The target is inositol-1-monophosphatase from Hyphomicrobiales, or possibly one domain of it: MRDELIGLAQAAGRIGLAYFRGAGTEKGVEEKGHLDLVTRADREVEAFLVSELQRLYPEDGICGEEGATHRPDARRQWVIDPIDGTFNFVRGMDPWAVSIGLYEDGAPAFGVIHAPARQETLSGGRGVDVLLNGEIVPPLPALDRKRGVIAVGFSTDTPVDKELAALRYILDDLKMTYRHCGSTTAAFLMLAAGQVDACLGFGVRSWDVMAALPVVEQLGGVSTIDWQASDILQKFDYLAGSAETVALARPILDWRPA

The starting binder is a nanobody: QVQLVESGGGSVQPGGSLRLSCVVSGYTVSNLNPGWFRQVPGKGLEWVSGIYSGGGITYYADSVKGRFTISQDNAKNTVYLQMNSLKPEDTAMYYCAARRIDIEELDVTAYWGKGTQVTVSS

Co-folded model of the target and the binder:
């Protein structure tokens, strides 16, 4: 399973990379350019993943960001984000990733995250060793409160006051700093590498986090998402990371408008 | 030399149907990712639909979902767009396009047809 999914994520990543670095030539009677080229990469990558996952796991369901849905009642669901970090992708910035997550029996079970432009592949899950580029990743480090970092994922759909309150709480109440990575999966790569202590997101979808959460759990981390009380199609506000950091940052999720 | 030739455009009343065809020559359509785009005069190109994985996977713009159907006949090297329940806002020049991805060279090559006019008016 792992080796096949790593290969699949890497092949999908090369499709995305062809669009990202684009040295192609246009041929035809009229040259129209590559209209919507960058945003259309998502559909090409998703179609490839859906086709291959259906071949490898014909009884499993598939849920994709670009609208793919297959066998929604299946016990096992592949929750995919063909290009996480679309804003970074459009801007030519390299923190973007292919995400393949397994949702099994009501919980995240396994994931693969591949960032092609960075040449990074993270894989792992519940009871499965976490590998980064084939090497075992150690458990999440203990929080050093004086050097704490929270990676934030903000959205245009989130009230600005909510995002500002989160930043104020991190900077002023916790005396920590933050990073805005432009990609939820890139933030989780930093978390797995011990470079940040938690990830915070507002209004994320399951495909943003499905591959990463079982990795975080296997590394000794925690998440605030209650999958038993959730539908995989809903939006989430969440924290995930070291248990101490998540506990300290938890009040961010209790924000209410004035 | 890859060529894409559209046909099947024309005038139709609202609620009517048309079927566009795009014949591909010089390359095997099942090794391309073909699709349809449209353009209203004075506006930018709008993506309408795409077909992937040798014809097995399809996507549609929200504005046409449920009304349009893309399909591919590999034996005829041809892509179709069945357009039902047409509305005046569907009036546009429709272009067939296809993309070839070379993952070894990290290249994307696009091929475009000359377009076929669709006019929906009462």
């Amino acid at each position: 399973m792992r080796d096949e999914l790593i290969g699949l994520a890497q092949a999908a990543g090369r499709i995305g990379l062809a669009y990202f670095r684009g040295a192609g030539t246009e041929k035809g009677v009229e040259e129209k350019g590559h209209l919507d080229l960058v945003t259309r990469a998502d559909r090409e990558v998703e179609a490839f993943l859906v086709s291959e996952l259906q071949r490898l796991y014909p009884e499993d369901g598939i849920c994709g960001e670009e609208g793919a849905t297959h066998r929604p009642d299946a016990r096992r669901q592949w929750v995919i984000d063909p290009i996480d970090g679309t804003f970074n992708f459009v801007r030519g910035m390299d923190p973007w990733a292919v995400s393949i997550g397994l949702y099994e029996d009501g919980a995240p079970a396994f994931g693969v995250i591949h960032a092609p432009a960075r040449q990074e592949t993270l894989s792992g899950g519940r009871g499965v060793d976490v590998l980064l580029n084939g090497e075992i990743v150690p458990p999440l480090p203990a929080l050093d409160r004086k050097r704490g970092v929270i990676a934030v994922g903000f959205s245009t759909d989130t009230p600005v006051d909510k995002e500002l309150a989160a930043l104020r709480y991190i900077l002023d109440d916790l005396k920590m700093t933050y990073r805005h990575c432009g990609s939820t999966t890139a933030a989780f790569l930093m978390l797995a590498a011990g470079q940040v202590d938690a990830c915070l997101g507002f209004g994320v979808r399951s495909w943003d986090v499905m591959a990463a959460l079982p990795v975080v759990e296997q590394l000794g981390g925690v998440s605030t998402i209650d999958w038993q009380a959730s539908d995989i199609l809903q939006k989430f506000d969440y924290l995930a990371g070291s248990a101490e950091t998540v506990a300290l940052a938890r009040p961010i999720l209790d924000w209410r408008p004035a | 030399q890859v060529q894409l030739v559209e046909s099947g455009g024309g005038s139709v009343q609202p609620g009517g149907s048309l079927r566009l065809s795009c014949v591909v020559s010089g390359y095997t359509v099942s090794n391309l990712n073909p699709g349809w785009f449209r353009q209203v005069p004075g506006k930018g190109l709008e993506w309408v639909s795409g077909i992937y994985s040798g014809g097995g996977i399809t996507y549609y713009a929200d504005s046409v979902k449920g009304r349009f159907t893309i399909s591919q006949d590999n034996a005829k090297n041809t892509v179709y767009l069945q357009m039902n329940s047409l509305k005046p806002e569907d009036t546009a020049m429709y272009y067939c396009a296809a993309r070839r991805i070379d993952i070894e060279e990290l290249d994307v090559t696009a091929y475009w047809g000359k377009g076929t006019q669709v006019t929906v008016s009462s």

The site centers on a target helix bearing charged R40, R43, E44 and E46 beside small, nonpolar A47, and extends to a second helix bearing R14, I15, A18 and Y19. The nanobody's CDR1 and CDR2 loops meet the first helix, and CDR3 meets the second. Numbering is sequential along each chain rather than by an antibody scheme, and all mutations are in the binder. Structures and outcomes are computed, not measured: each effect comes from comparing how a model rates the predicted interfaces.

Problem: A110 in CDR3 makes a backbone-to-backbone hydrogen bond with target K27. What does A110F do?

Solution: The candidate underperforms in silico, so the starting design remains the baseline. F110 rests against target L37, but the bond to K27 is gone. That loss may outweigh both the ring's contact and a new salt bridge between binder R99 and target E44.

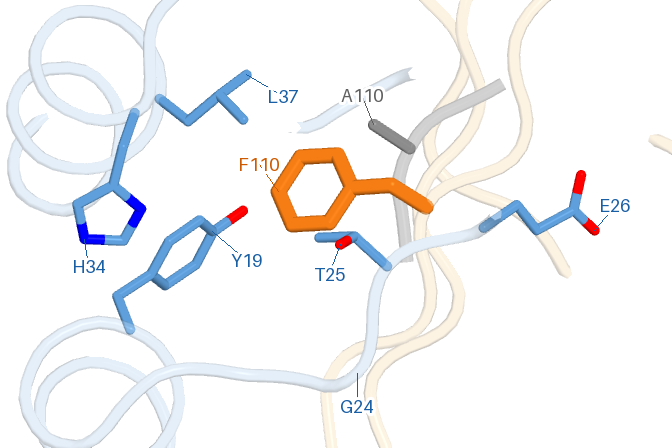
A110F is shown with the old side chain in gray, the new in orange, and target residues including Y19 and L37 in blue. These views use one predicted model apiece and draw its polar contacts as dashes; some don't hold up in repeat predictions, and the text doesn't count them.

Problem: T109 in CDR3 only grazes target T25 and K27. How does T109Y fare?

Solution: Predicted affinity decreases sharply, and the mutation is dropped. The model cannot place the binder reliably, so contacts offer no explanation, though a bulky ring may simply not fit here.

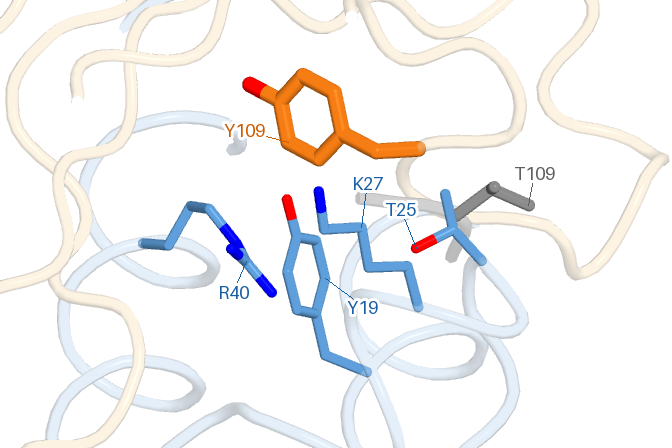
T109Y is shown near target Y19, T25, K27 and R40.

Problem: Binder Y52 in CDR2 touches target E44 and A47, while in CDR3, R99 lies against target Y19 and A110 bonds to target K27. What follows from Y52F+R99S+A110F?

Solution: This candidate outperforms the start in silico and becomes the baseline. F52 reaches target R40 and R43 as well as E44 and A47, S99 hydrogen-bonds to R40 and E44, and F110 meets Y19, L35 and L37. Binder N33 gains a backbone hydrogen bond with target R40, while binder I103 loses its bond to R14 and its contact with I15.

A small serine may make room for target R40, but no mutation can be credited individually. A110F is unfavorable alone, so it either depends on its partners or is outweighed by them.

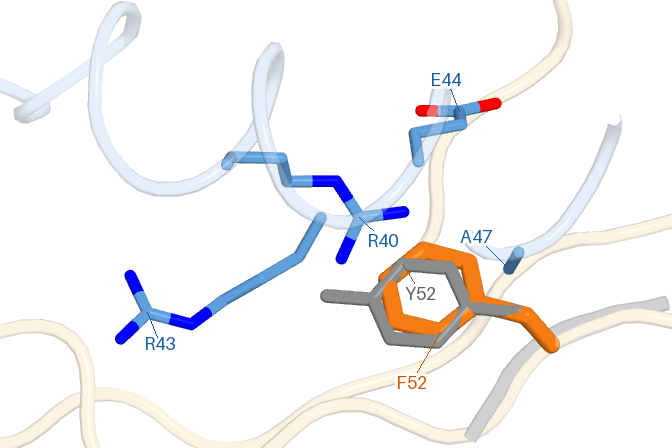
Y52F is shown with target R40, R43, E44 and A47.

Problem: Y59 in CDR2 touches target R43, E46, A47 and E66 and hydrogen-bonds to E46. In CDR3, S99 bonds to target R40 and E44, and V108 touches target A18 and Y19. What about Y59F+S99H+V108I?

Solution: The predicted effect is negative, and the baseline stands. H99 keeps the serine's bonds and adds one to target Y19, and I108 keeps the valine's partners, but F59 touches only R43. Target R40 also loses its links to binder N33 and F52. Either the missing hydroxyl at 59 or the extra bulk at 99 could be responsible.

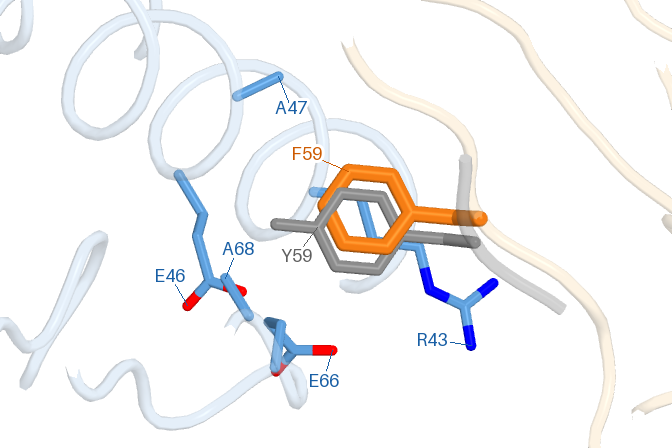
Y59F is shown with target R43, E46, A47 and E66.

Problem: Binder F52 spans target R40, R43, E44 and A47, its neighbor S53 brushes target A47 and S51, and S99 bonds to R40 and E44. How does F52Y+S53N+S99H compare?

Solution: By the model, it is much less likely to bind, and it is set aside. N53 bonds to target S51 and H99 to Y19 and E44, but binder positions 33, 52 and 99 all lose hold of R40. The new hydrogen bonds apparently do not compensate, although the mutations' effects cannot be separated.

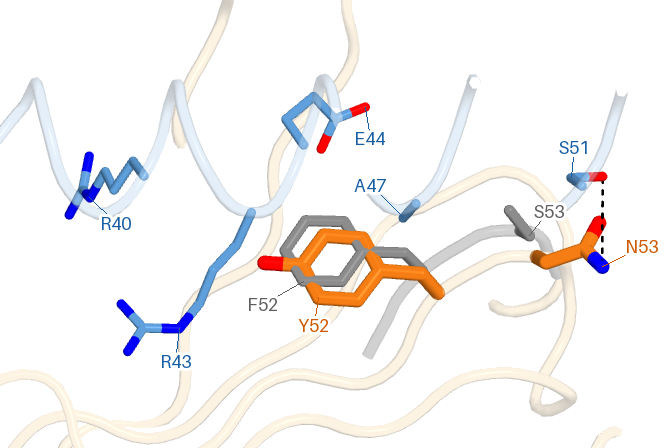
F52Y+S53N is shown with target R40, E44, A47 and S51.

Problem: G54 in CDR2 has no consistent contact with the target. What happens with G54V?

Solution: The mutation is expected to hurt badly, so glycine stays. V54 only skims target A47, F48 and S51, and binder I57 loses contact with S51. The loop may need glycine's small size or backbone freedom, neither of which branched valine offers.

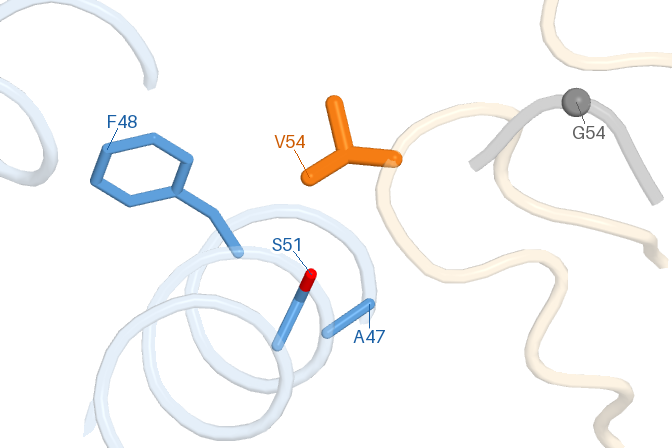
G54V is shown near target A47, F48 and S51, with the old binder laid onto the new pose.

Problem: N31 in CDR1 has no lasting target contact, F52 covers the target helix from R40 to A47, and I103 in CDR3 touches target R14. What does N31S+F52Y+I103L do?

Solution: Predicted affinity is essentially unchanged, and the baseline is kept. S31 makes no steady contact either. Y52 and binder N33 lose their links to target R40, while L103 adds contact with I15 and a backbone hydrogen bond with R14. Binder Y95 and V108 gain bonds to target K32 and T25, respectively, so gains and losses may cancel.

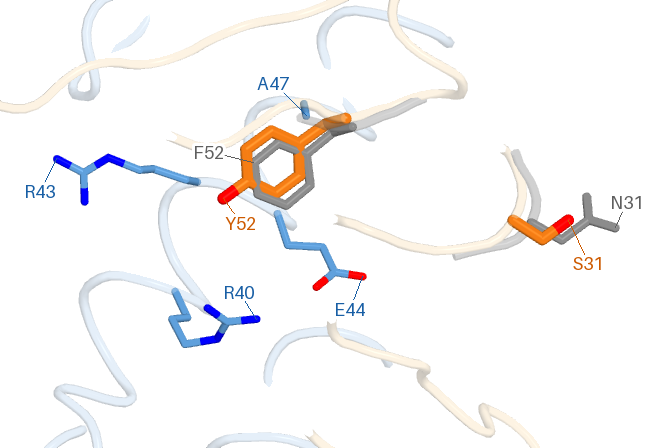
F52Y+N31S is shown with target R40, R43, E44 and A47.

Problem: Binder N31 lacks a steady partner, whereas F52 and S99 both engage target R40 and E44. What is the effect of N31D+F52H+S99R?

Solution: The candidate underperforms severely in silico and is discarded. No dependable pose emerges to explain why. A more polar ring at 52 and a long, positive side chain at 99 could both disturb the fit around target R40.

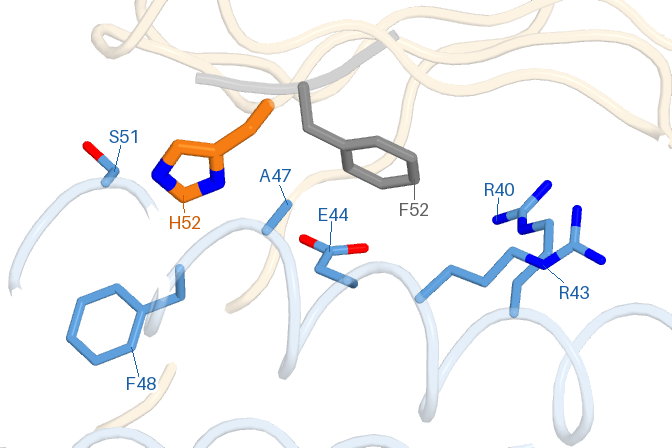
F52H is shown with target R40, R43, E44, A47, F48 and S51.

Problem: The ring of binder F52 lies across target R40, R43, E44 and A47. How does F52K fare?

Solution: The predicted effect is strongly negative, and F52 is retained. The binder's placement becomes uncertain. Lysine could in principle pair with target E44, but it removes a flat packing surface and brings positive charge near R40 and R43, which probably costs more.

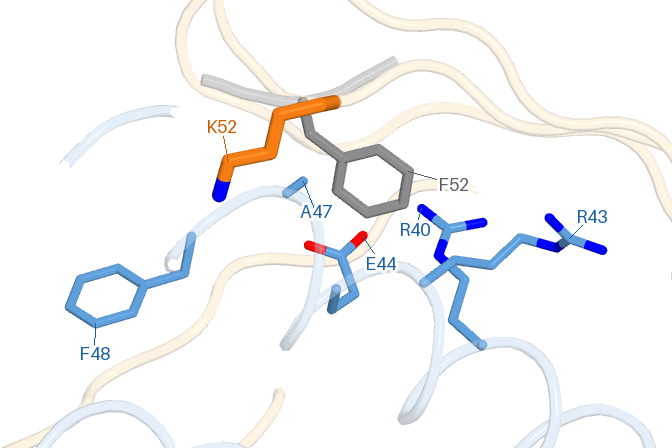
F52K is shown with target R40, R43, E44, A47 and F48.

Problem: L106 in CDR3 rests against target L17. What comes of L106G?

Solution: Predicted affinity increases greatly, making this the new baseline. G106 makes only glancing contact with target R14 and A18. In the binder's framework, however, F37 now meets target R40, and L45 touches target L35 and forms a backbone hydrogen bond with H34. Binder I103 and W112 lose packing against target R14 and V29, respectively. Removing the leucine may relieve crowding or let CDR3 bend so that the nanobody settles better.

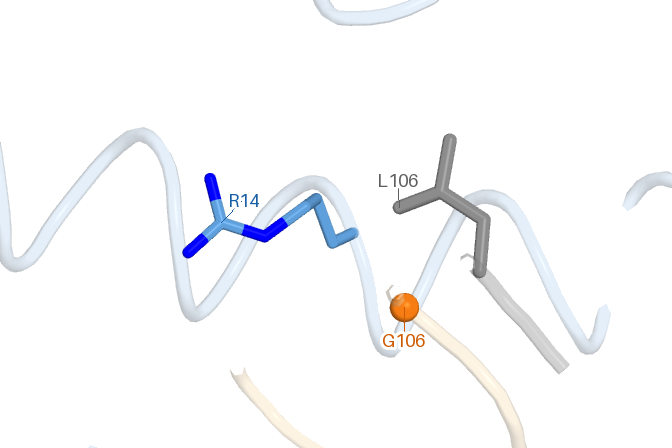
L106G is shown near target R14, with the old binder laid onto the new pose.

Problem: Binder Y59 still touches target R43, E46, A47 and E66, with a hydrogen bond to E46. What does Y59F do alone?

Solution: The model finds binding far less likely, so tyrosine stays. F59 touches R43 and E46 but loses the hydrogen bond and its other partners. Binder L45 also lets go of target H34, L35 and D36. Since only a hydroxyl is removed, its bond to the E46 carboxylate is probably an important anchor.

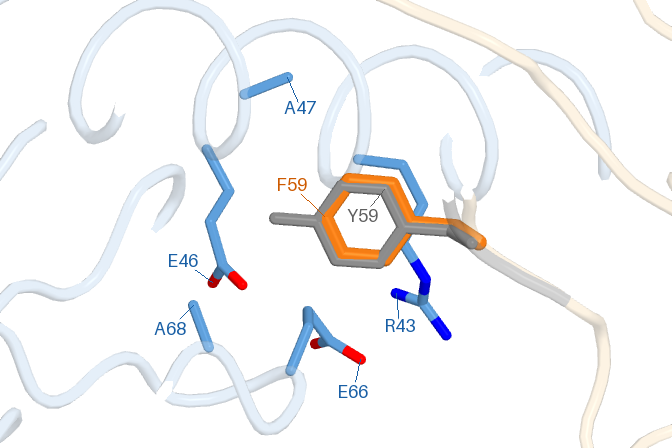
Y59F is shown with target R43, E46, A47, E66 and A68.

Problem: Binder F52 and Y59 cover the target helix from R40 to A47, and G106 grazes target R14 and A18. How does F52L+Y59L+G106A compare?

Solution: These mutations are expected to hurt considerably, and none is kept. Without a trustworthy pose the cause is unclear, but leucine supplies neither an aromatic face nor a hydroxyl for target E46.

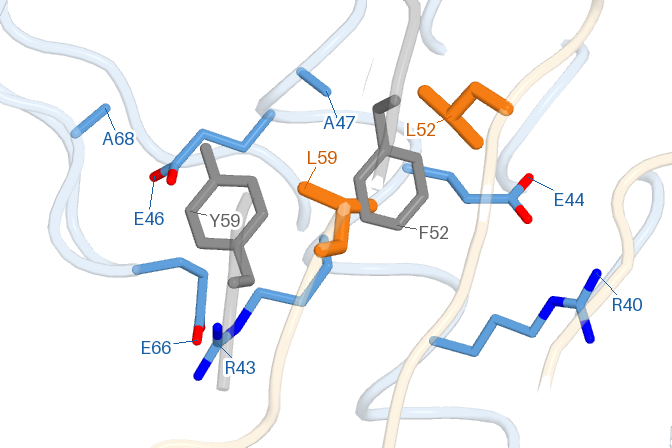
F52L+Y59L is shown with target R40, R43, E44, E46 and E66.

Problem: I101 in CDR3 touches target I15 and E44. What follows from I101V?

Solution: The predicted effect is neutral, and the baseline keeps I101. V101 retains I15 but not E44, suggesting that the smaller nonpolar side chain suffices. Binder L45 again loses target H34, L35 and D36, so those contacts alone are unlikely to explain the large effects of L106G and Y59F.

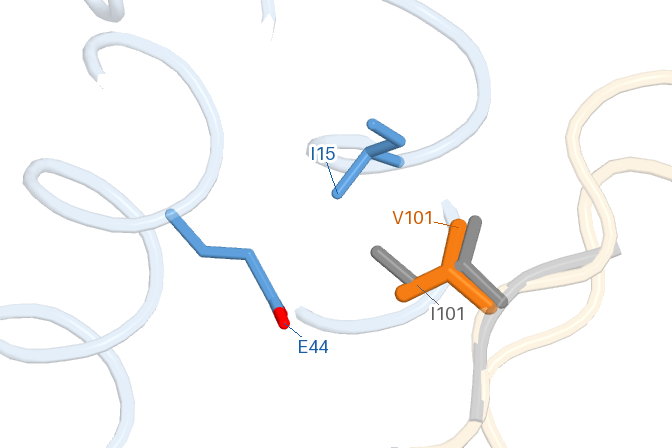
I101V is shown with target I15 and E44.

Problem: N33 in CDR1 hydrogen-bonds with target R40 and E44, F52 lies on the same helix, and F110 touches target Y19, G24, L37 and R40. What does N33L+F52W+F110S do?

Solution: Predicted affinity decreases steeply, and the baseline holds. The model settles on no reliable arrangement. Losing the amide at 33, enlarging the ring at 52 and removing the ring at 110 are all plausible causes.

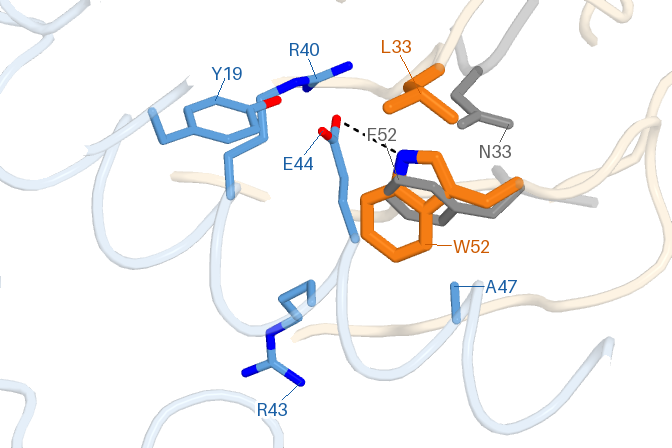
N33L+F52W is shown with target Y19, R40, R43, E44 and A47.

The best design overall carries Y52F+R99S+L106G+A110F and far outperforms the start in silico: QVQLVESGGGSVQPGGSLRLSCVVSGYTVSNLNPGWFRQVPGKGLEWVSGIFSGGGITYYADSVKGRFTISQDNAKNTVYLQMNSLKPEDTAMYYCAASRIDIEEGDVTFYWGKGTQVTVSS

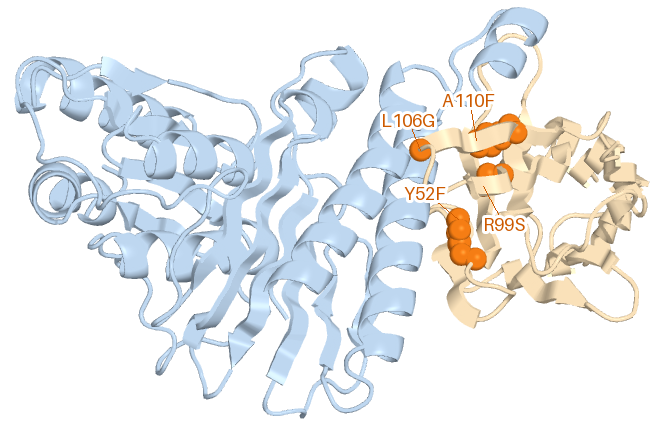
The final complex is shown with the target in pale blue, the binder in pale orange, and side chains that differ from the start as orange spheres.

Against this target, the predictions favor aromatic rings lying along the charged helix, with neutral polar groups bonding to its charges. Binder F52 covers target R40, R43, E44 and A47, Y59 offers its hydroxyl to E46, and compact N33 and S99 bond with R40 and E44. Framework F37 and W47 add packing around target R40. In CDR3, nonpolar I101, I103, V108 and F110 cover the target patch around I15 and Y19, and glycine is strongly preferred to leucine at 106. The gain from F52, S99 and F110 is established only as a set.

The predictions tolerate valine at 101, but argue against lysine at 52, valine in place of G54, tyrosine at 109, and removing the hydroxyl of Y59.